# Substitutions in a nanobody against a RelE/ParE family toxin

Target, a type II toxin-antitoxin system RelE/ParE family toxin from Bacillota: MVEYLQIIYAKSAIKAISALERSIKQRIKEGIEGLTKVPPIGDIKQLQGYDSVTYRLRIGKYRVLYWYSIINEEQVLIIKDIGSRGDIYK

Starting binder, a 123-residue nanobody (VHH): QLQLQESGPGLVKPSETLSLTCTVSGGSINDEDASESWIRQPPGKGLEWIGHISYSGRTYYNPSLENRVTISVDTSKNQFSLKLSSVTAADTAVYYCARHDFELFAGIVKLYRGQGTLVTVSS

The site had two parts. The binder's CDR3 paired with the target's N-terminal strand and reached toward target Tyr9, Ile14 and Ile17. CDR1, CDR2 and the base of CDR3 faced a charged stretch comprising target Lys29, Glu30, Glu33 and Lys37.

All structures and binding effects were computed, not measured. Numbering is sequential along each chain and follows no antibody scheme. Each step was compared with the baseline, the best design up to that point.

## Step 1: K110E

Binder Lys110, in CDR3, rested against target Tyr4. The binder with K110E was predicted to match the baseline, and the substitution was not kept. Glutamate held the same contact, suggesting that the sign of the charge mattered little here.

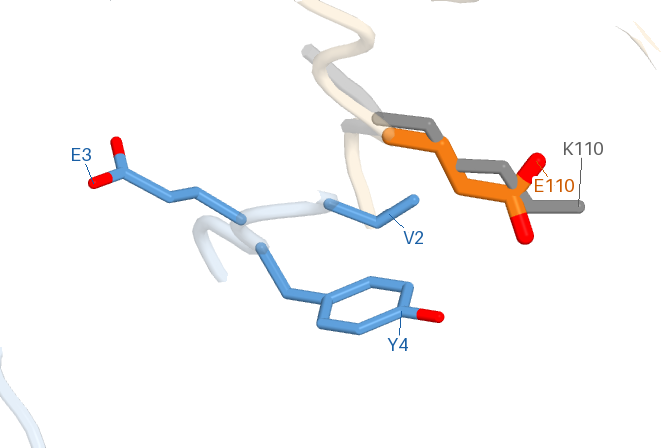
K110E near target Val2, Glu3 and Tyr4, with the old side chain in gray, the new one in orange and target residues in blue. The close-ups each come from a single predicted structure, whose polar contacts are dashed; the text follows the consensus of the predictions, so the two can differ.

## Step 2: L104V

CDR3 Leu104 lay against target Tyr9, Lys25 and Lys29. For the L104V variant, binding was expected to be far weaker than the baseline's, and it was dropped. The complex could not be modelled reliably. Valine, shorter and branched closer to the backbone, probably could not fill the space that leucine occupied.

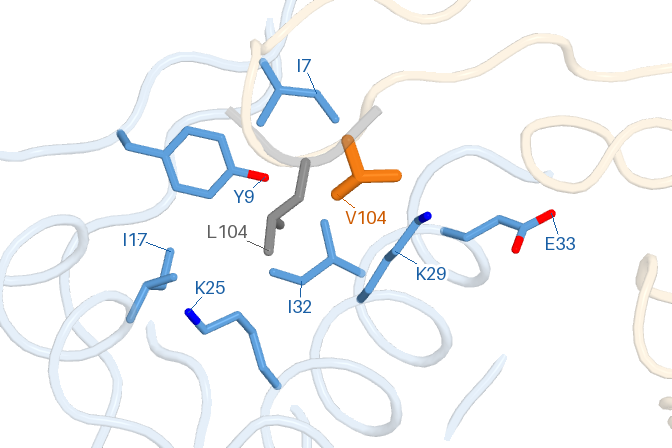
L104V beside target Tyr9, Lys25 and Lys29.

## Step 3: L104K

The same binder leucine, touching target Tyr9, Lys25 and Lys29, became lysine. L104K severely compromised predicted affinity and was discarded. No trustworthy binding geometry emerged, but a positive charge would plausibly be costly in a nonpolar contact flanked by two target lysines.

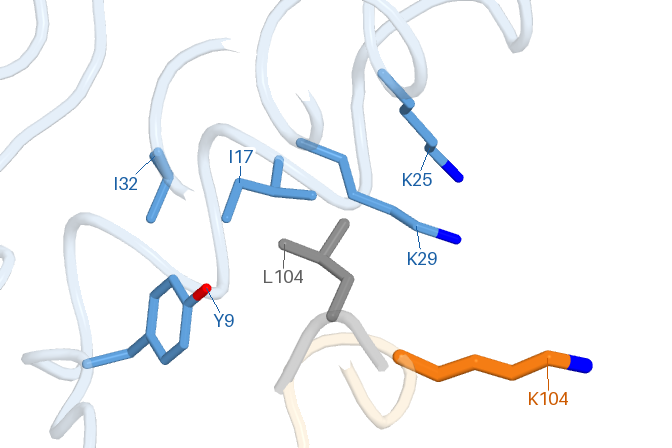
L104K with target Tyr9, Lys25 and Lys29.

## Step 4: L111N

CDR3 Leu111 leaned on target Glu3 and shared a backbone hydrogen bond with it. Set against the baseline, L111N came out about level in computed binding and was not adopted. Asparagine lost the packing but kept the backbone bond, while nearby contacts shifted, including binder Ile108 from target Tyr4 to Gln6. Leucine's side chain seemed to contribute little.

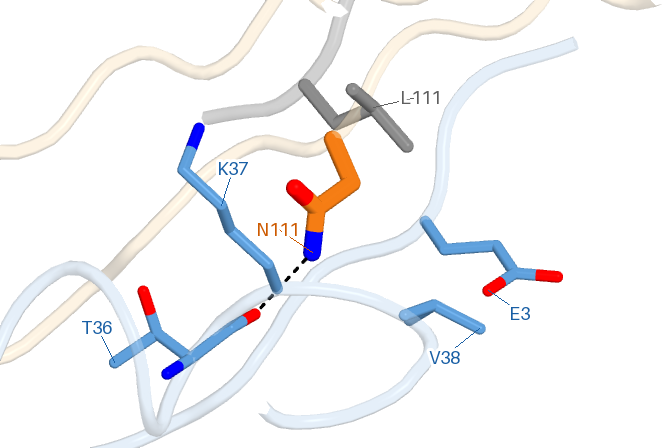
L111N near target Glu3, Thr36 and Lys37.

## Step 5: H100D

His100, at the base of CDR3, touched target Lys37 and hydrogen-bonded to it. The binder with H100D was predicted to outbind the baseline and replaced it. Aspartate formed a salt bridge with that lysine, and a full negative charge likely suited it better than a mostly neutral histidine. Nearby, target Glu33 gained a hydrogen bond from binder Ser54, while its bond to binder Ser35 gave way to packing.

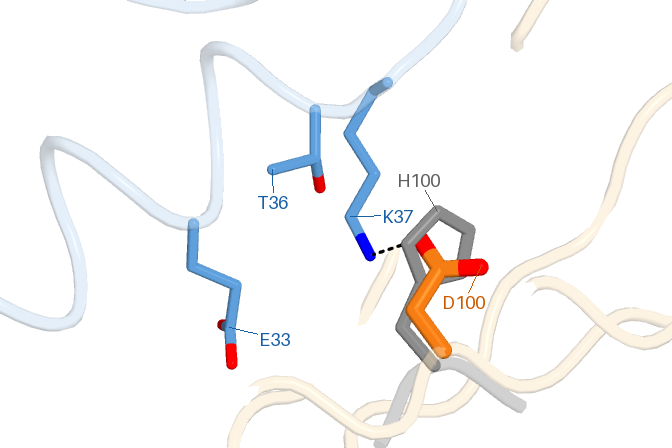
H100D beside target Glu33, Thr36 and Lys37.

## Step 6: L111R

Binder Leu111, with its packing and backbone bond to target Glu3, became arginine. Binding of the L111R variant was expected to be stronger than the baseline's, so H100D+L111R was carried forward. Arginine kept both contacts and added a hydrogen bond to the backbone of target Thr36, while binder Lys110 picked up target Val2. The long side chain's extra bond probably outweighed its proximity to the like-charged target Lys37.

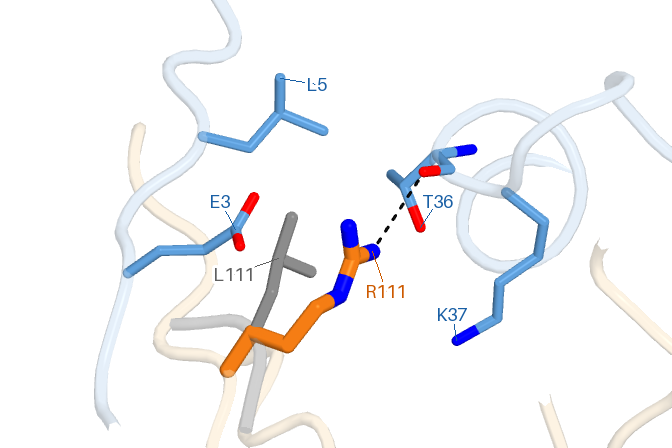
L111R among target Glu3, Thr36 and Lys37.

## Step 7: F105L

CDR3 Phe105 covered target Tyr9, Ile14 and Ile17. F105L spared predicted affinity, and the baseline stayed as it was. Leucine reached the same residues and added a hydrogen bond from its backbone to target Tyr9, while binder Leu104 gained contact with target Ile17. This hydrophobic patch apparently did not require an aromatic ring.

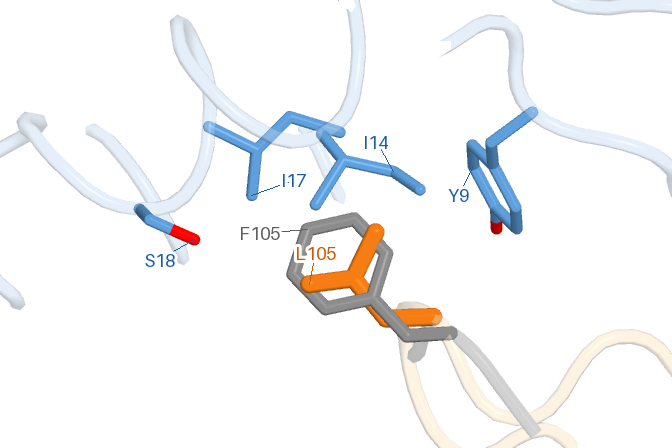
F105L against target Tyr9, Ile14 and Ile17.

## Step 8: Y60R

CDR2 Tyr60 hydrogen-bonded to target Glu30 and lay against target Ile41. In computed binding, Y60R underperformed the baseline and was set aside. Arginine kept the isoleucine contact but lost the hydrogen bond and formed no salt bridge in its place. Binder Trp49 also lost its packing on target Val38. An opposite charge was apparently no substitute for a well-placed hydroxyl.

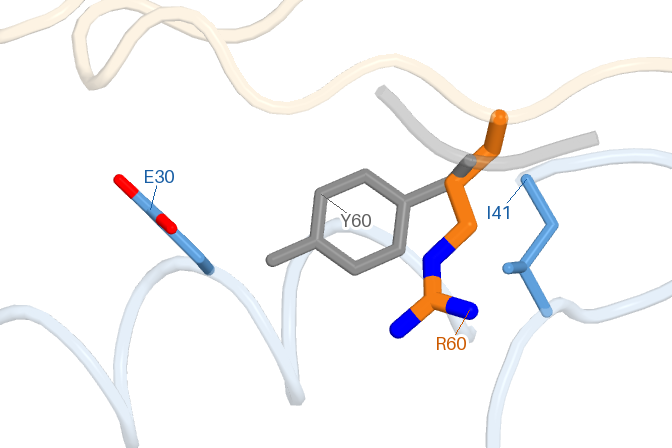
Y60R with target Glu30 and Ile41.

## Step 9: A106S

CDR3 Ala106 had no consistent contact with the target. The binder with A106S was predicted to match the baseline, which was retained. Serine did not engage the target either, which probably explains why adding a hydroxyl made little difference.

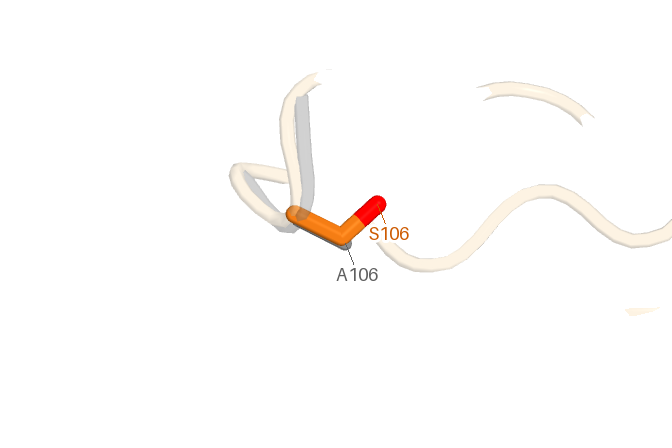
A106S, with no target residue close enough to be drawn.

## Step 10: Y112N

Tyr112, at the end of CDR3, sat against target Val2. For Y112N, expected binding was on par with the baseline's, and tyrosine was kept. Asparagine only grazed target Met1 and Val2, so the ring's packing at this end of the strand seemed dispensable.

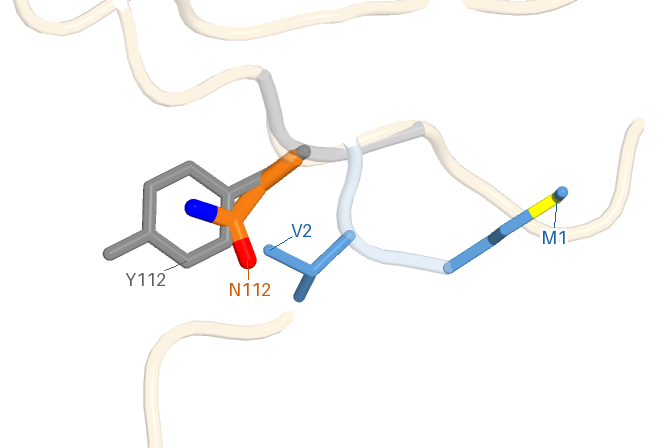
Y112N near target Met1 and Val2.

## Step 11: D100W

Binder Asp100 held the salt bridge to target Lys37. D100W compromised modelled affinity, so aspartate stayed. Tryptophan lay against the lysine and hydrogen-bonded to target Thr36, and the surrounding binder serines rearranged their hydrogen bonds. These contacts apparently did not repay the loss of the charge pair.

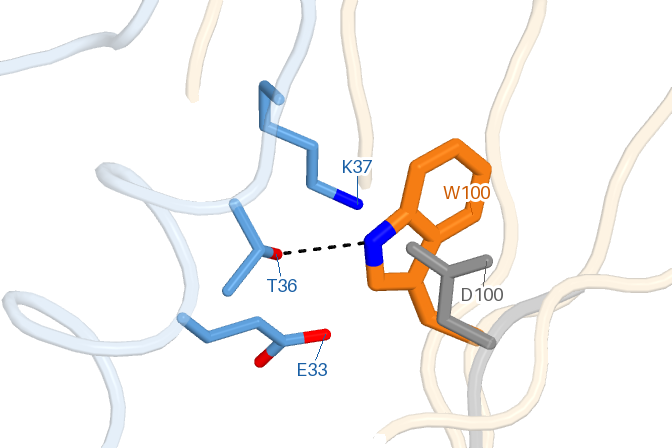
D100W beside target Glu33, Thr36 and Lys37.

## Step 12: K110L

Binder Lys110 now touched both target Val2 and Tyr4. Compared with the baseline, K110L fell far behind in predicted binding and was rejected. It yielded no dependable model of the complex, so contacts could not explain the drop. Since glutamate had been tolerated in the starting design, the position may prefer a charged or polar side chain.

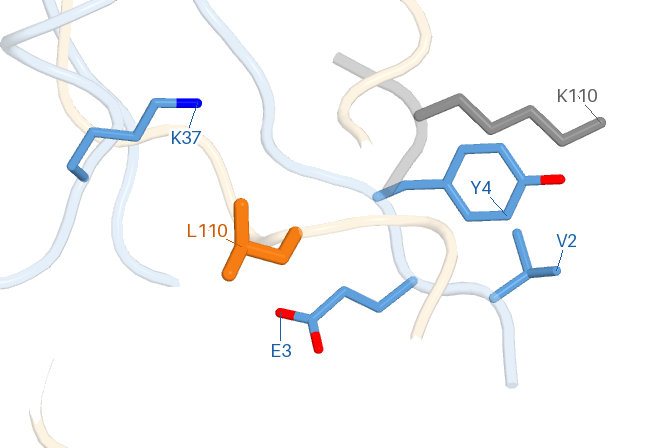
K110L laid onto the earlier design's pose, near target Val2, Glu3 and Tyr4.

## Step 13: S35G

CDR1 Ser35 touched target Glu33 and hydrogen-bonded to target Lys37. The binder with S35G was predicted to underperform the baseline and was not kept. Glycine lost that bond and scarcely reached target Glu33, which now lay near the like-charged binder Asp100. Binder Ser54 and Arg111 also lost their bonds to target Glu33 and Thr36, respectively. The serine may have organized this polar network.

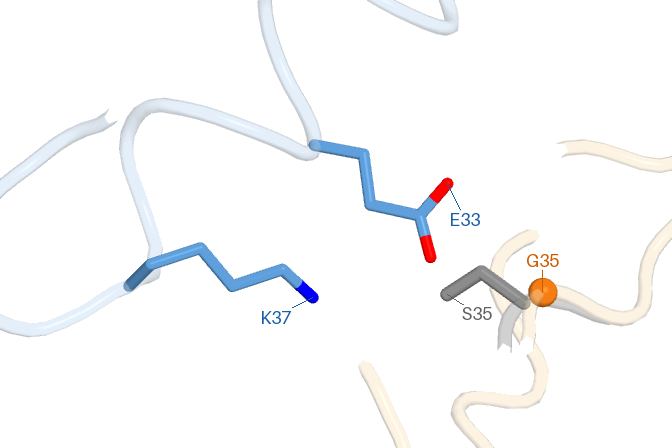
S35G with target Glu33 and Lys37.

## Step 14: L104D

Binder Leu104, nestled among target Tyr9, Lys25 and Lys29, became aspartate. For this variant, binding was expected to be much weaker than the baseline's, and leucine remained. Aspartate only brushed target Lys29 and made no salt bridge with either lysine. Together with the valine and lysine results, this suggested a need for both nonpolar character and sufficient reach.

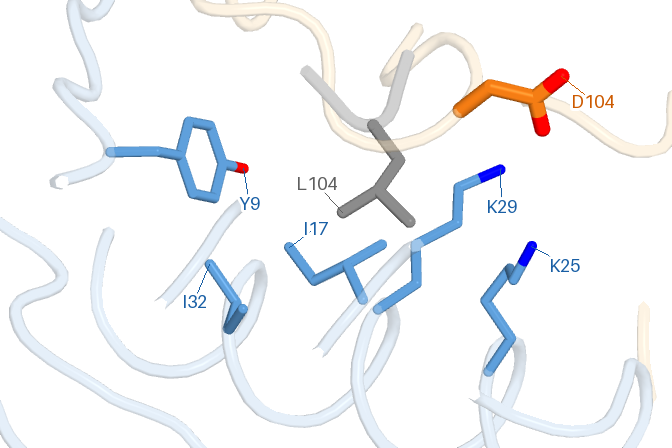
L104D near target Tyr9, Lys25 and Lys29.

## Step 15: G107W

CDR3 Gly107 shared a backbone hydrogen bond with target Ile7. G107W reduced predicted affinity and was dropped. The bond survived, and elsewhere binder Lys110 lost target Val2 while binder Phe102 and Ile108 gained contacts. These shifts did not clearly explain the result; the loop may have favored glycine's small size or backbone freedom.

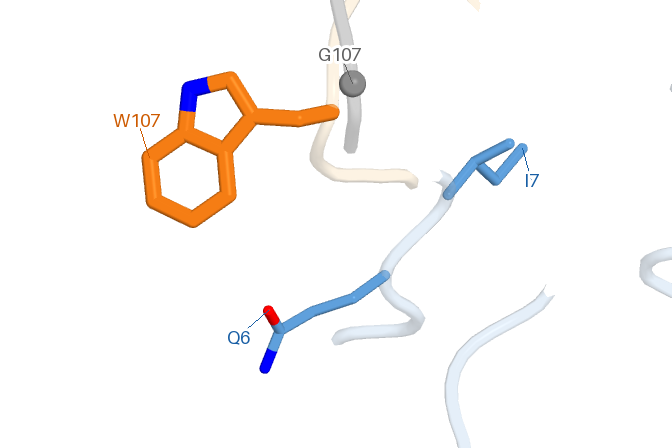
G107W beside target Gln6 and Ile7.

## Step 16: F105V

Binder Phe105, spanning target Tyr9, Ile14 and Ile17, became valine. Against the baseline, F105V ranked lower in computed binding and was not adopted. Valine retained only target Ile17. Because leucine had covered the whole patch and been tolerated, the likely problem was valine's shorter reach.

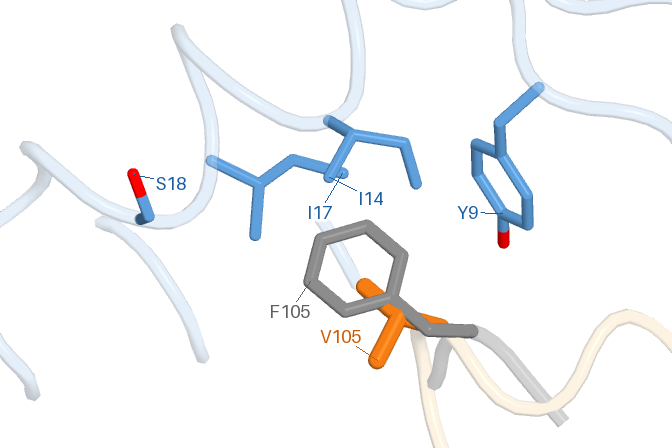
F105V with target Tyr9, Ile14 and Ile17.

## Step 17: S35R

Binder Ser35, in contact with target Glu33 and Lys37, became arginine. The binder with S35R was predicted to fall far short of the baseline and was discarded. Its placement on the target was too uncertain to assign contacts. Arginine may have crowded a tight polar junction and brought positive charge toward target Lys37.

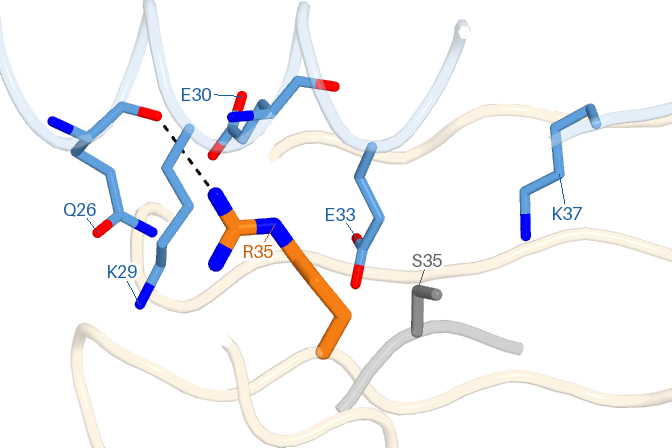
S35R among target Lys29, Glu30, Glu33 and Lys37.

## Step 18: R111I

Binder Arg111 engaged target Glu3 and bonded to the backbone of target Thr36, close to target Lys37. For R111I, expected binding was weaker than the baseline's, so arginine stayed. Isoleucine preserved the Glu3 contacts but lost the bond to Thr36. Leucine and asparagine had also lacked that bond, supporting it as the likely source of arginine's advantage.

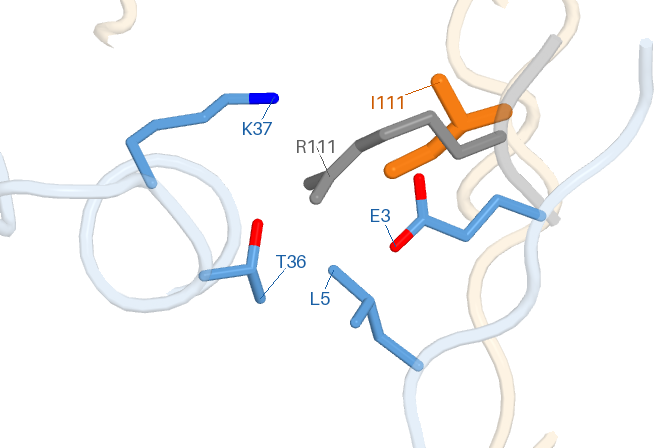
R111I near target Glu3, Thr36 and Lys37.

## Step 19: I108A

CDR3 Ile108 rested on target Tyr4. I108A lowered predicted affinity and was not carried forward. Alanine made only glancing contact with target Tyr4 through Ile7, and hydrogen bonds shifted around binder Ser35 and Ser54. The loss of hydrophobic packing across the paired strands was the probable cause.

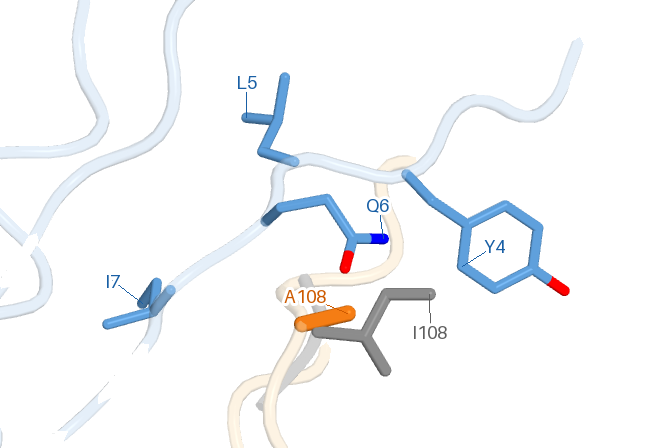
I108A along target Tyr4, Leu5, Gln6 and Ile7.

## Final design: H100D+L111R

The best design overall: QLQLQESGPGLVKPSETLSLTCTVSGGSINDEDASESWIRQPPGKGLEWIGHISYSGRTYYNPSLENRVTISVDTSKNQFSLKLSSVTAADTAVYYCARDDFELFAGIVKRYRGQGTLVTVSS

It was predicted to bind far better than the starting nanobody, with moderate confidence in the modelled interface.

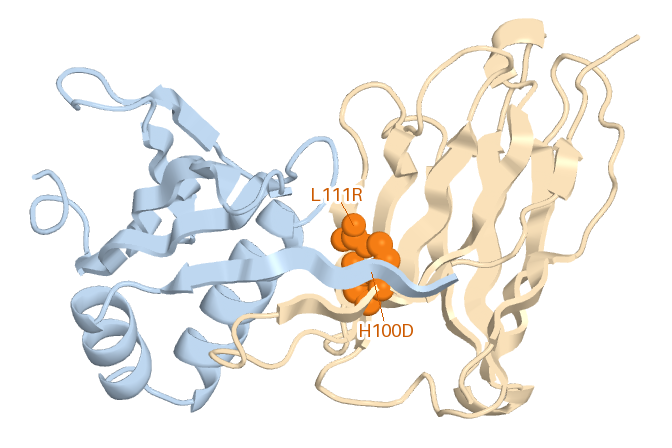
The final complex, with the target in pale blue, the binder in pale orange and the H100D+L111R side chains as orange spheres.

## What this target wants from a binder

The predictions favored a CDR3 that paired with the target's N-terminal strand, through backbone bonds from binder Gly107, Val109 and Arg111, and covered the adjoining nonpolar surface. On the binder, that meant leucine at 104, phenylalanine or leucine at 105, and isoleucine over alanine at 108. Binder Phe102 also packed here but was never varied.

Across the charged stretch, they favored binder Asp100 paired with target Lys37, binder Arg111 reaching the backbone of target Thr36, a small polar serine at binder position 35, and binder Tyr60 bonded to target Glu30. Binder positions 106 and 112 tolerated the polar replacements tried, and 110 accepted either charge.

The predictions argued against shortening the binder's hydrophobic side chains at 104, 105 and 108, placing either charge at 104, adding bulk at 35, 100 or 107, removing the side chain at 35, and using leucine at 110 or arginine at 60. A nearby opposite charge on the target was not enough: added charge improved predicted binding only where the side chain also made a specific salt bridge or hydrogen bond.